User: The target is a putative transcription regulator protein from Burkholderiaceae.

Target sequence: MEADVGVLYHSVSHPAIKEIELATSRLVCVGHPDVLDNAPFIDVSSLEGREIIGPDPADPLGRLLAKRLEELSVTVRTSITAQSYHSPAALAARSKTVTIVDEVAAISARSQGMNIVPLAPEIAIPVVASVAINGERSALVEQFIQTCRKRFRVLK

Starting minibinder: SSYIVHFIYVYVDGKEFLPVAVPGSSEGFLNLVLNALEDLKEKLLEQGKEEGKPRTVTIEIKEKEVN

Modelled complex:
Amino acid sequence: MEADVGVLYHSVSHPAIKEIELATSRLVCVGHPDVLDNAPFIDVSSLEGREIIGPDPADPLGRLLAKRLEELSVTVRTSITAQSYHSPAALAARSKTVTIVDEVAAISARSQGMNIVPLAPEIAIPVVASVAINGERSALVEQFIQTCRKRFRVLK
Amino acid sequence: SSYIVHFIYVYVDGKEFLPVAVPGSSEGFLNLVLNALEDLKEKLLEQGKEEGKPRTVTIEIKEKEVN
């Protein structure tokens, strides 16, 4: 309520909110090279029986992952998600466990020597700007949205 | 339970707020939004120089806990 625009993962539509797509992110595995080989992708089915640290199941990413695993009939052993998973490099370095996050959250892990491996088939999640459906959007909000799109596209 | 929302404010000439909410954000996600806001700031400053309207642009971040 106190904001003109929100930036978040797409989740549930609300009749008072318009969502403007900024980019499409995808889920990736993050892990120390000792436990996660550098590869162009890792099959989701190969996660069967593995212990992973995943996003909170109450969050949009966690719900998306759970739904996709169910659709593919893959069972993983998910450790309880720590609130500190937003630092995937630190978590991966301390454990012999692979962490699943989206590639936006994984950016810092690249500079910390962790391997980042996309899942196949791709599990995509839109990143959106949310604005009030009946509100006028100022020129400043429109400029911010355009800047976000440029920044998010460069990540690919 | 509760979660953290980052509110990022953009002030132009001490006025005109652009509050941006980034709920439950990872560090990487927040930094990406901040970089986009820095790009916006640079554009506003350049526009002001080109139009003879110098501007002051500042960015402020506040964390709020939401239930």
């Amino acid at each position: 309520m106190e904001a003109d625009v929100g930036v978040l993962y797409h989740s549930v539509s609300h009749p008072a909110i318009k969502e403007i797509e900024l980019a499409t992110s995808r889920l990736v595995c993050v892990g120390h090279p000792d436990v996660l080989d550098n590869a162009p992708f890792i099959d989701v089915s190969s996660l069967e029986g593995r212990e992973i640290i995943g996003p909170d199941p109450a969050d949009p990413l966690g719900r998306l992952l759970a739904k996709r695993l169910e659709e593919l009939s893959v069972t993983v052993r998910t450790s309880i998600t720590a609130q500190s998973y937003h630092s995937p490099a630190a978590l991966a370095a301390r454990s012999k466990t692979v962490t699943i996050v989206d590639e936006v959250a994984a950016i810092s892990a690249r500079s910390q020597g962790m391997n980042i491996v996309p899942l196949a088939p791709e599990i995509a999640i839109p990143v959106v700007a949310s604005v009030a459906i009946n509100g006028e959007r100022s020129a400043l909000v429109e400029q911010f949205i355009q800047t976000c799109r440029k920044r998010f596209r460069v990540l690919k | 339970s509760s979660y953290i929302v980052h509110f990022i404010y953009v002030y132009v000439d001490g006025k005109e707020f652009l509050p941006v909410a980034v709920p439950g954000s990872s560090e990487g996600f927040l930094n990406l939004v901040l970089n986009a806001l820095e790009d916006l700031k640079e554009k506003l400053l350049e526009q002001g120089k080109e139009e003879g309207k110098p501007r002051t642009v500042t960015i402020e971040i506040k964390e709020k806990e939401v239930n």

Expert: All structures and binding effects here are a model's predictions, presumably reasonable but not measured.

User: What does L32->F do in the binder's helix?

Expert: Predicted binding is essentially unchanged, so the starting design remains the parent. Both side chains rest against target V104, R151, F152 and L155, and the larger ring appears to add little.

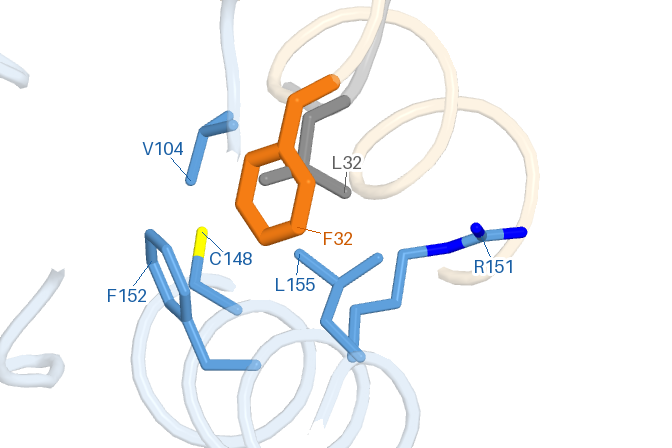
Binder L32->F near target V104, R151, F152 and L155, with the old side chain gray, the new one orange and target residues blue. The close-ups each come from a single predicted structure, whose polar contacts are dashed; only those that persist from model to model count as bonds in the text.

User: What about F17->V, in the second strand?

Expert: This substitution is predicted to strengthen binding, and the variant becomes the parent. F17 only grazes target D4, whereas valine settles against target L140. Its branched side chain suits a strand, and leucine is probably a better nonpolar partner than aspartate.

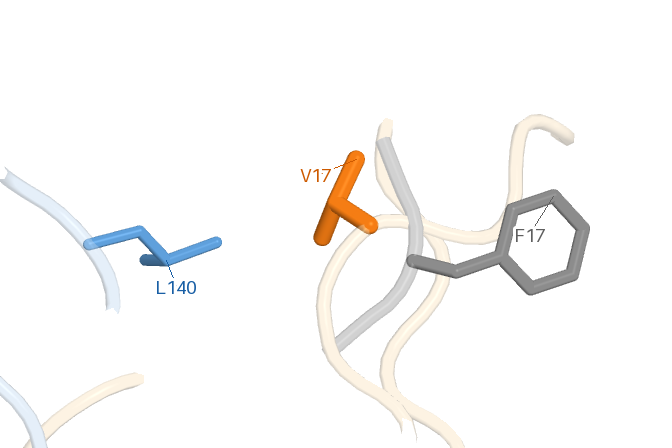
Binder F17->V beside target L140.

User: And L18->Q next door?

Expert: Predicted affinity is much lower. Leucine lies against target L140 and F144; glutamine keeps L140 and reaches V141 but loses F144. A polar amide likely sits poorly on this hydrophobic patch.

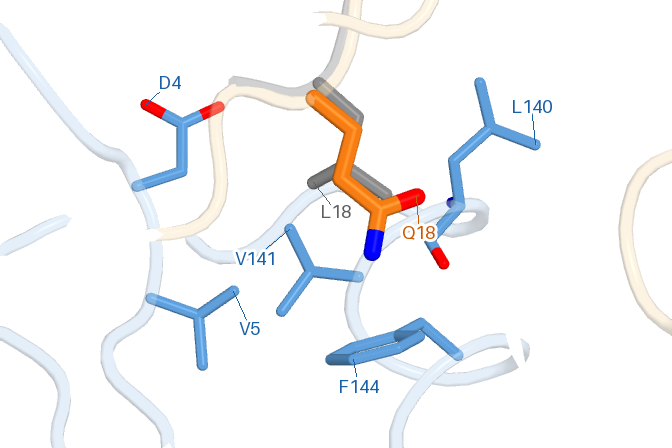
Binder L18->Q with target L140, V141 and F144.

User: How does Y9->P fare in the first strand?

Expert: It is about as likely to bind as the parent, by the model, and is not kept. Tyrosine merely brushes target M1, and proline has no stable target contact. Proline often disrupts strands, but seems tolerated at this peripheral site.

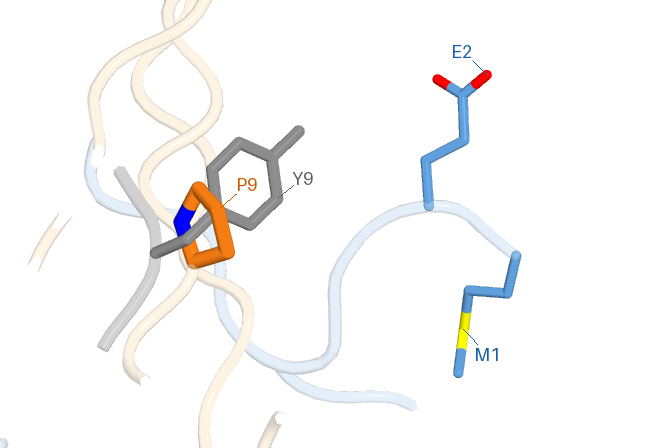
Binder Y9->P near target M1 and E2.

User: What happens with K43->I in the helix?

Expert: The variant is a better predicted binder and becomes the parent. Lysine leans on target T147, while isoleucine meets target Q143, and binder L32 gains target V154. A compact, uncharged side chain may fit better against this target helix.

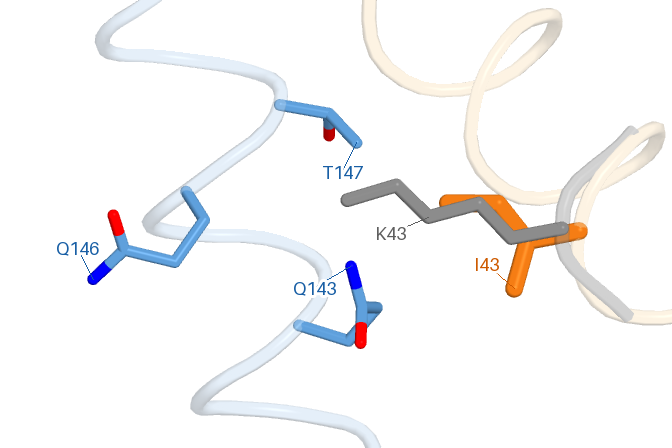
Binder K43->I alongside target Q143, Q146 and T147.

User: And V33->W, earlier in that helix?

Expert: It is predicted to weaken binding sharply. Valine fits against target V7 and F152. Tryptophan keeps F152 and reaches target L22, V127 and C148, but binder F29 loses target V7 and L8, and binder P19 loses its backbone hydrogen bond to target V5. The bulky ring seems to wedge its neighbors away.

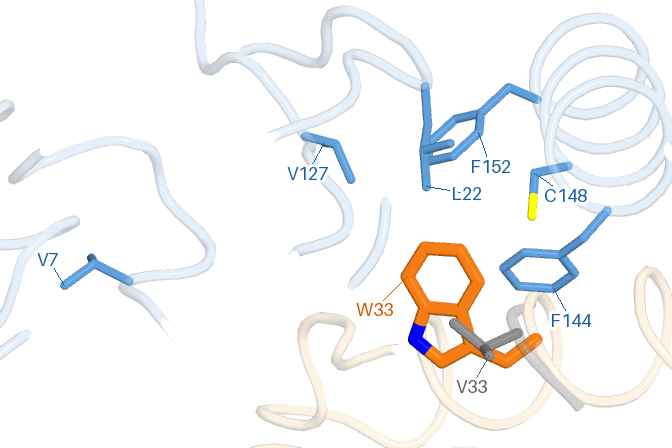
Binder V33->W among target V7, L22, V127, C148 and F152.

User: What does I43->Q do?

Expert: Predicted affinity is lower, so isoleucine stays. Glutamine forms a hydrogen bond with target Q143 in place of isoleucine's packing. Together with the lysine comparison, this suggests that nonpolar contact is worth more here than a bond that must compete with water.

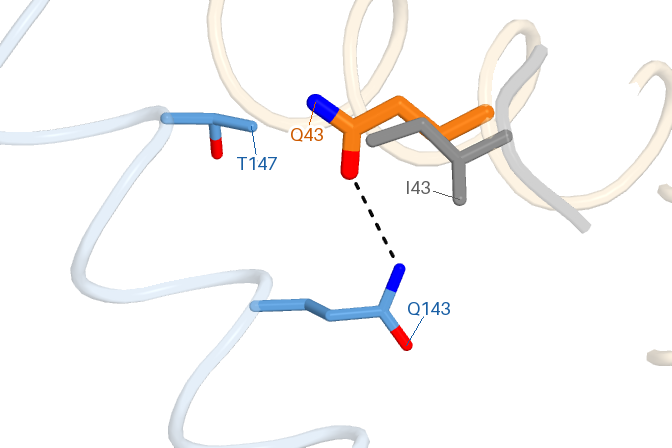
Binder I43->Q beside target Q143 and T147.

User: How about N35->E in the helix?

Expert: Modelled binding holds level, and the parent stays. Both residues touch target R151, and glutamate adds a salt bridge to it. The cost of drawing the charges out of water may offset their attraction.

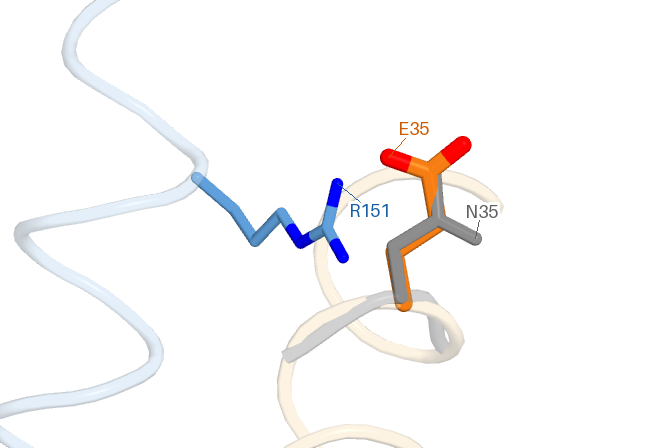
Binder N35->E facing target R151.

User: And L40->V, further along?

Expert: The model makes this variant less likely to bind. Leucine spans target L140, Q143 and F144, while valine reaches only F144. Valine is probably too short to fill the space, and is also less suited to a helix.

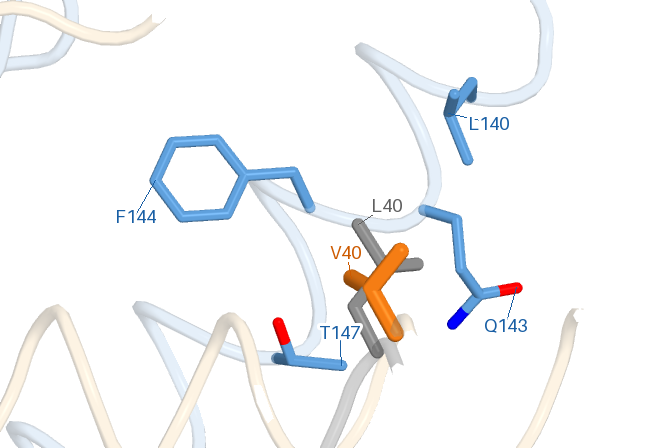
Binder L40->V with target L140, Q143 and F144.

User: What comes of H6->Y/A21->M/G28->E?

Expert: Together they are predicted to boost binding, and all three enter the parent. In the second strand, M21 keeps alanine's backbone hydrogen bonds to target V5 and V7 and adds contact with target G6. In the helix, G28 hardly reaches target V104, whereas glutamate lies against V104 and A105 and hydrogen-bonds to target S108. Binder position 6 has no lasting target contact either way. The added contacts could explain the gain, but no substitution can be credited alone.

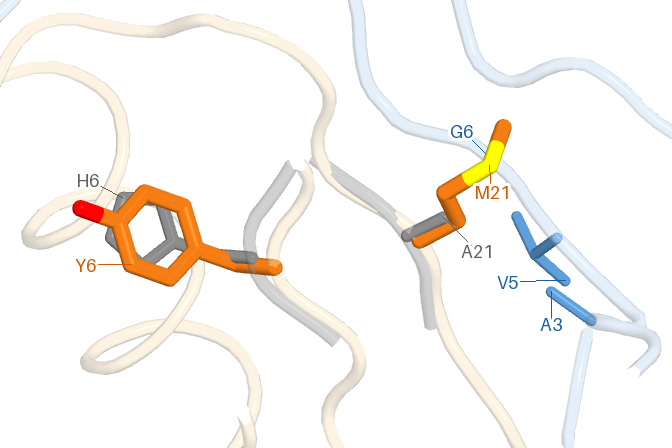
Binder A21->M and H6->Y, with target A3, V5 and G6.

User: What about F7->W/A36->E/K64->Q?

Expert: This variant is far less likely to bind, by the model, which cannot place it reliably on the target. In the parent, strand residues F7 and K64 only skim target A3 and M1, respectively, while helix residue A36 nestles against target T147, C148 and R151. Crowding a charged glutamate into that spot is a plausible cause, though it is not isolated.

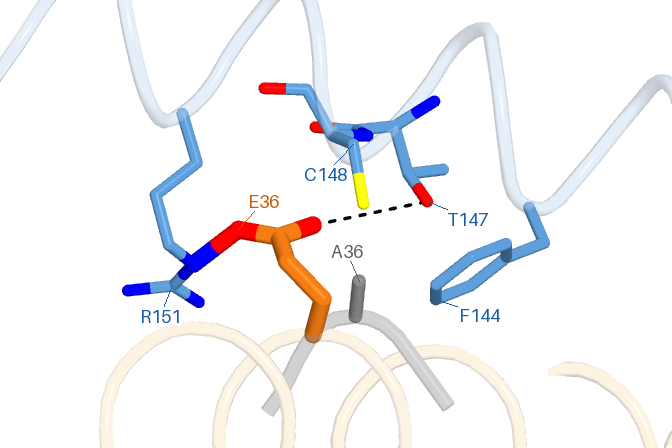
Binder A36->E with target F144, T147, C148 and R151.

User: And S26->N/L32->Y/L44->K?

Expert: The combination is predicted to diminish binding greatly. Each position keeps its target partners: A105 for loop residue 26; V104, R151, F152 and V154 for residue 32; and L140 for helix residue 44. The contacts therefore do not explain the drop. A charge beside target L140 or a partly buried tyrosine hydroxyl might be costly.

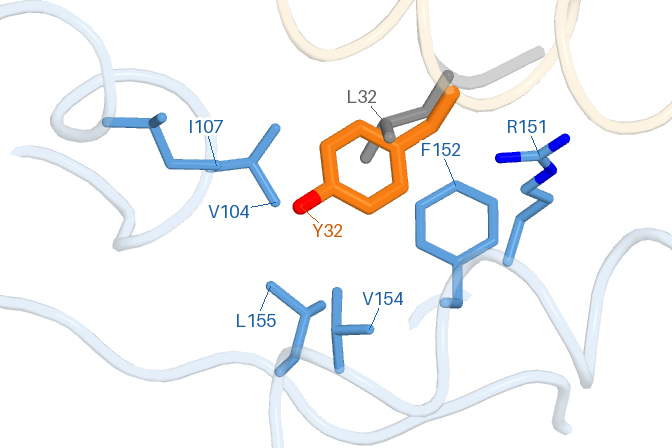
Binder L32->Y among target V104, R151, F152 and V154.

User: How does P19->K/P23->T/N35->E compare?

Expert: Predicted affinity is about the same, so none is carried forward. In the second strand, K19 keeps proline's backbone hydrogen bond to target D4 and adds a bond to target E2, but loses the one to target V5. T23 trades proline's contact with target L8 for a backbone bond to target V7, and E35 again forms a salt bridge with target R151. Gains and losses may cancel.

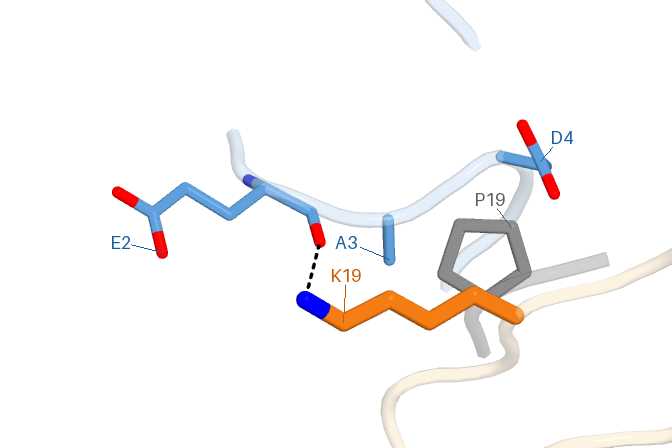
Binder P19->K beside target E2, A3 and D4.

User: What does M21->Y change?

Expert: It makes little difference to predicted binding, and methionine stays. Tyrosine extends the side-chain contact from target G6 to A3 and V5, while the backbone bonds to target V5 and V7 persist. That strand pairing may matter more than extra bulk.

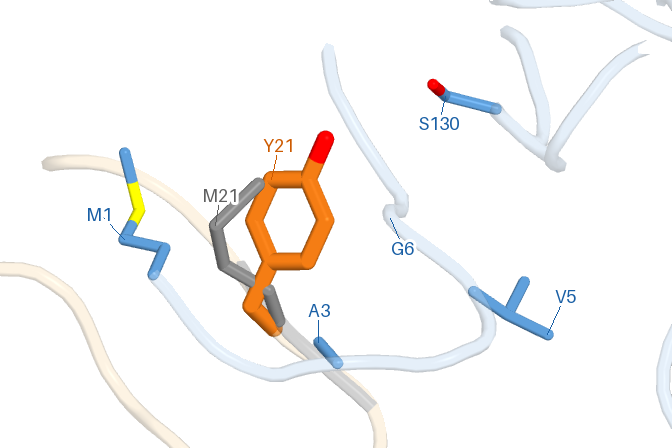
Binder M21->Y near target A3, V5 and G6.

User: And Q47->M, late in the helix?

Expert: The variant is neither a better nor a poorer predicted binder, so the parent stands. Neither side chain steadily engages the target, which presumably leaves methionine's nonpolar surface without a partner.

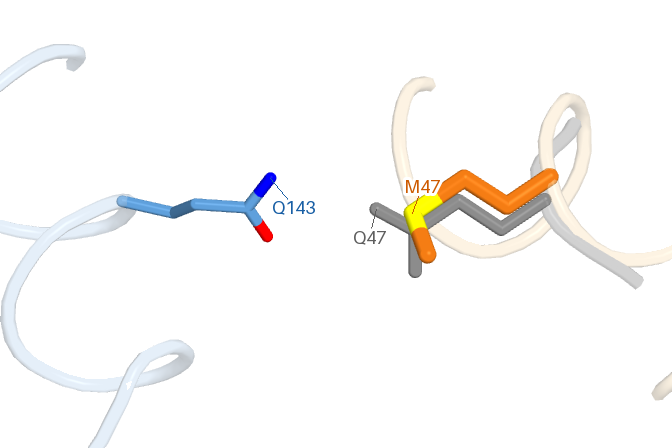
Binder Q47->M with target Q143.

User: What about V20->W in the second strand?

Expert: This is a far poorer predicted binder. Valine sits against target F144; tryptophan loses that contact and only brushes target A3, V5 and G6. Binder P19 also loses its backbone bond to target V5, suggesting that the ring cannot fit without disturbing the paired strands.

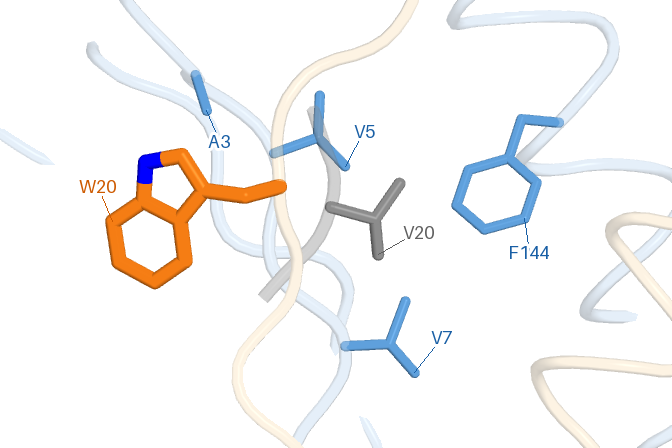
Binder V20->W with target A3, V5, V7 and F144.

User: Which design ranks best, and what does this target want from a binder?

Expert: The best carries H6->Y/F17->V/A21->M/G28->E/K43->I, and its predicted affinity is much higher than the starting design's.

Final sequence: SSYIVYFIYVYVDGKEVLPVMVPGSSEEFLNLVLNALEDLKEILLEQGKEEGKPRTVTIEIKEKEVN

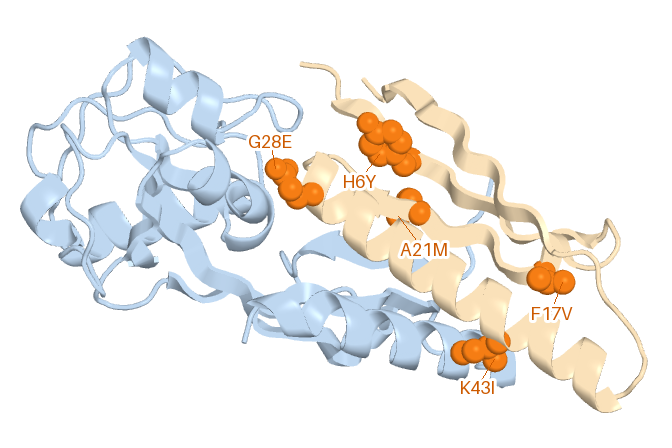
The final complex, with the target pale blue, the binder pale orange and side chains that differ from the start as orange spheres.

The predictions favor a binder strand whose positions 19 and 21 pair with the backbone of target D4, V5 and V7, beside a helix with a largely nonpolar face. Binder V17, L18, V20, L37, L40 and L44 cover the patch around target L140 and F144, while binder F29, L32 and V33 gather around target F152. Leucine is preferred at binder positions 18 and 40, compact valine at 17, 20 and 33, and isoleucine at 43. Binder M21 and E28 are favored as part of a group with Y6, and position 36 probably needs to stay small.

The predictions argue against tryptophan at binder position 20 or 33, glutamine at 18 or 43, and shortening 40 to valine. Phenylalanine at 32, tyrosine at 21 and an added salt bridge from 35 are tolerated but bring no predicted gain.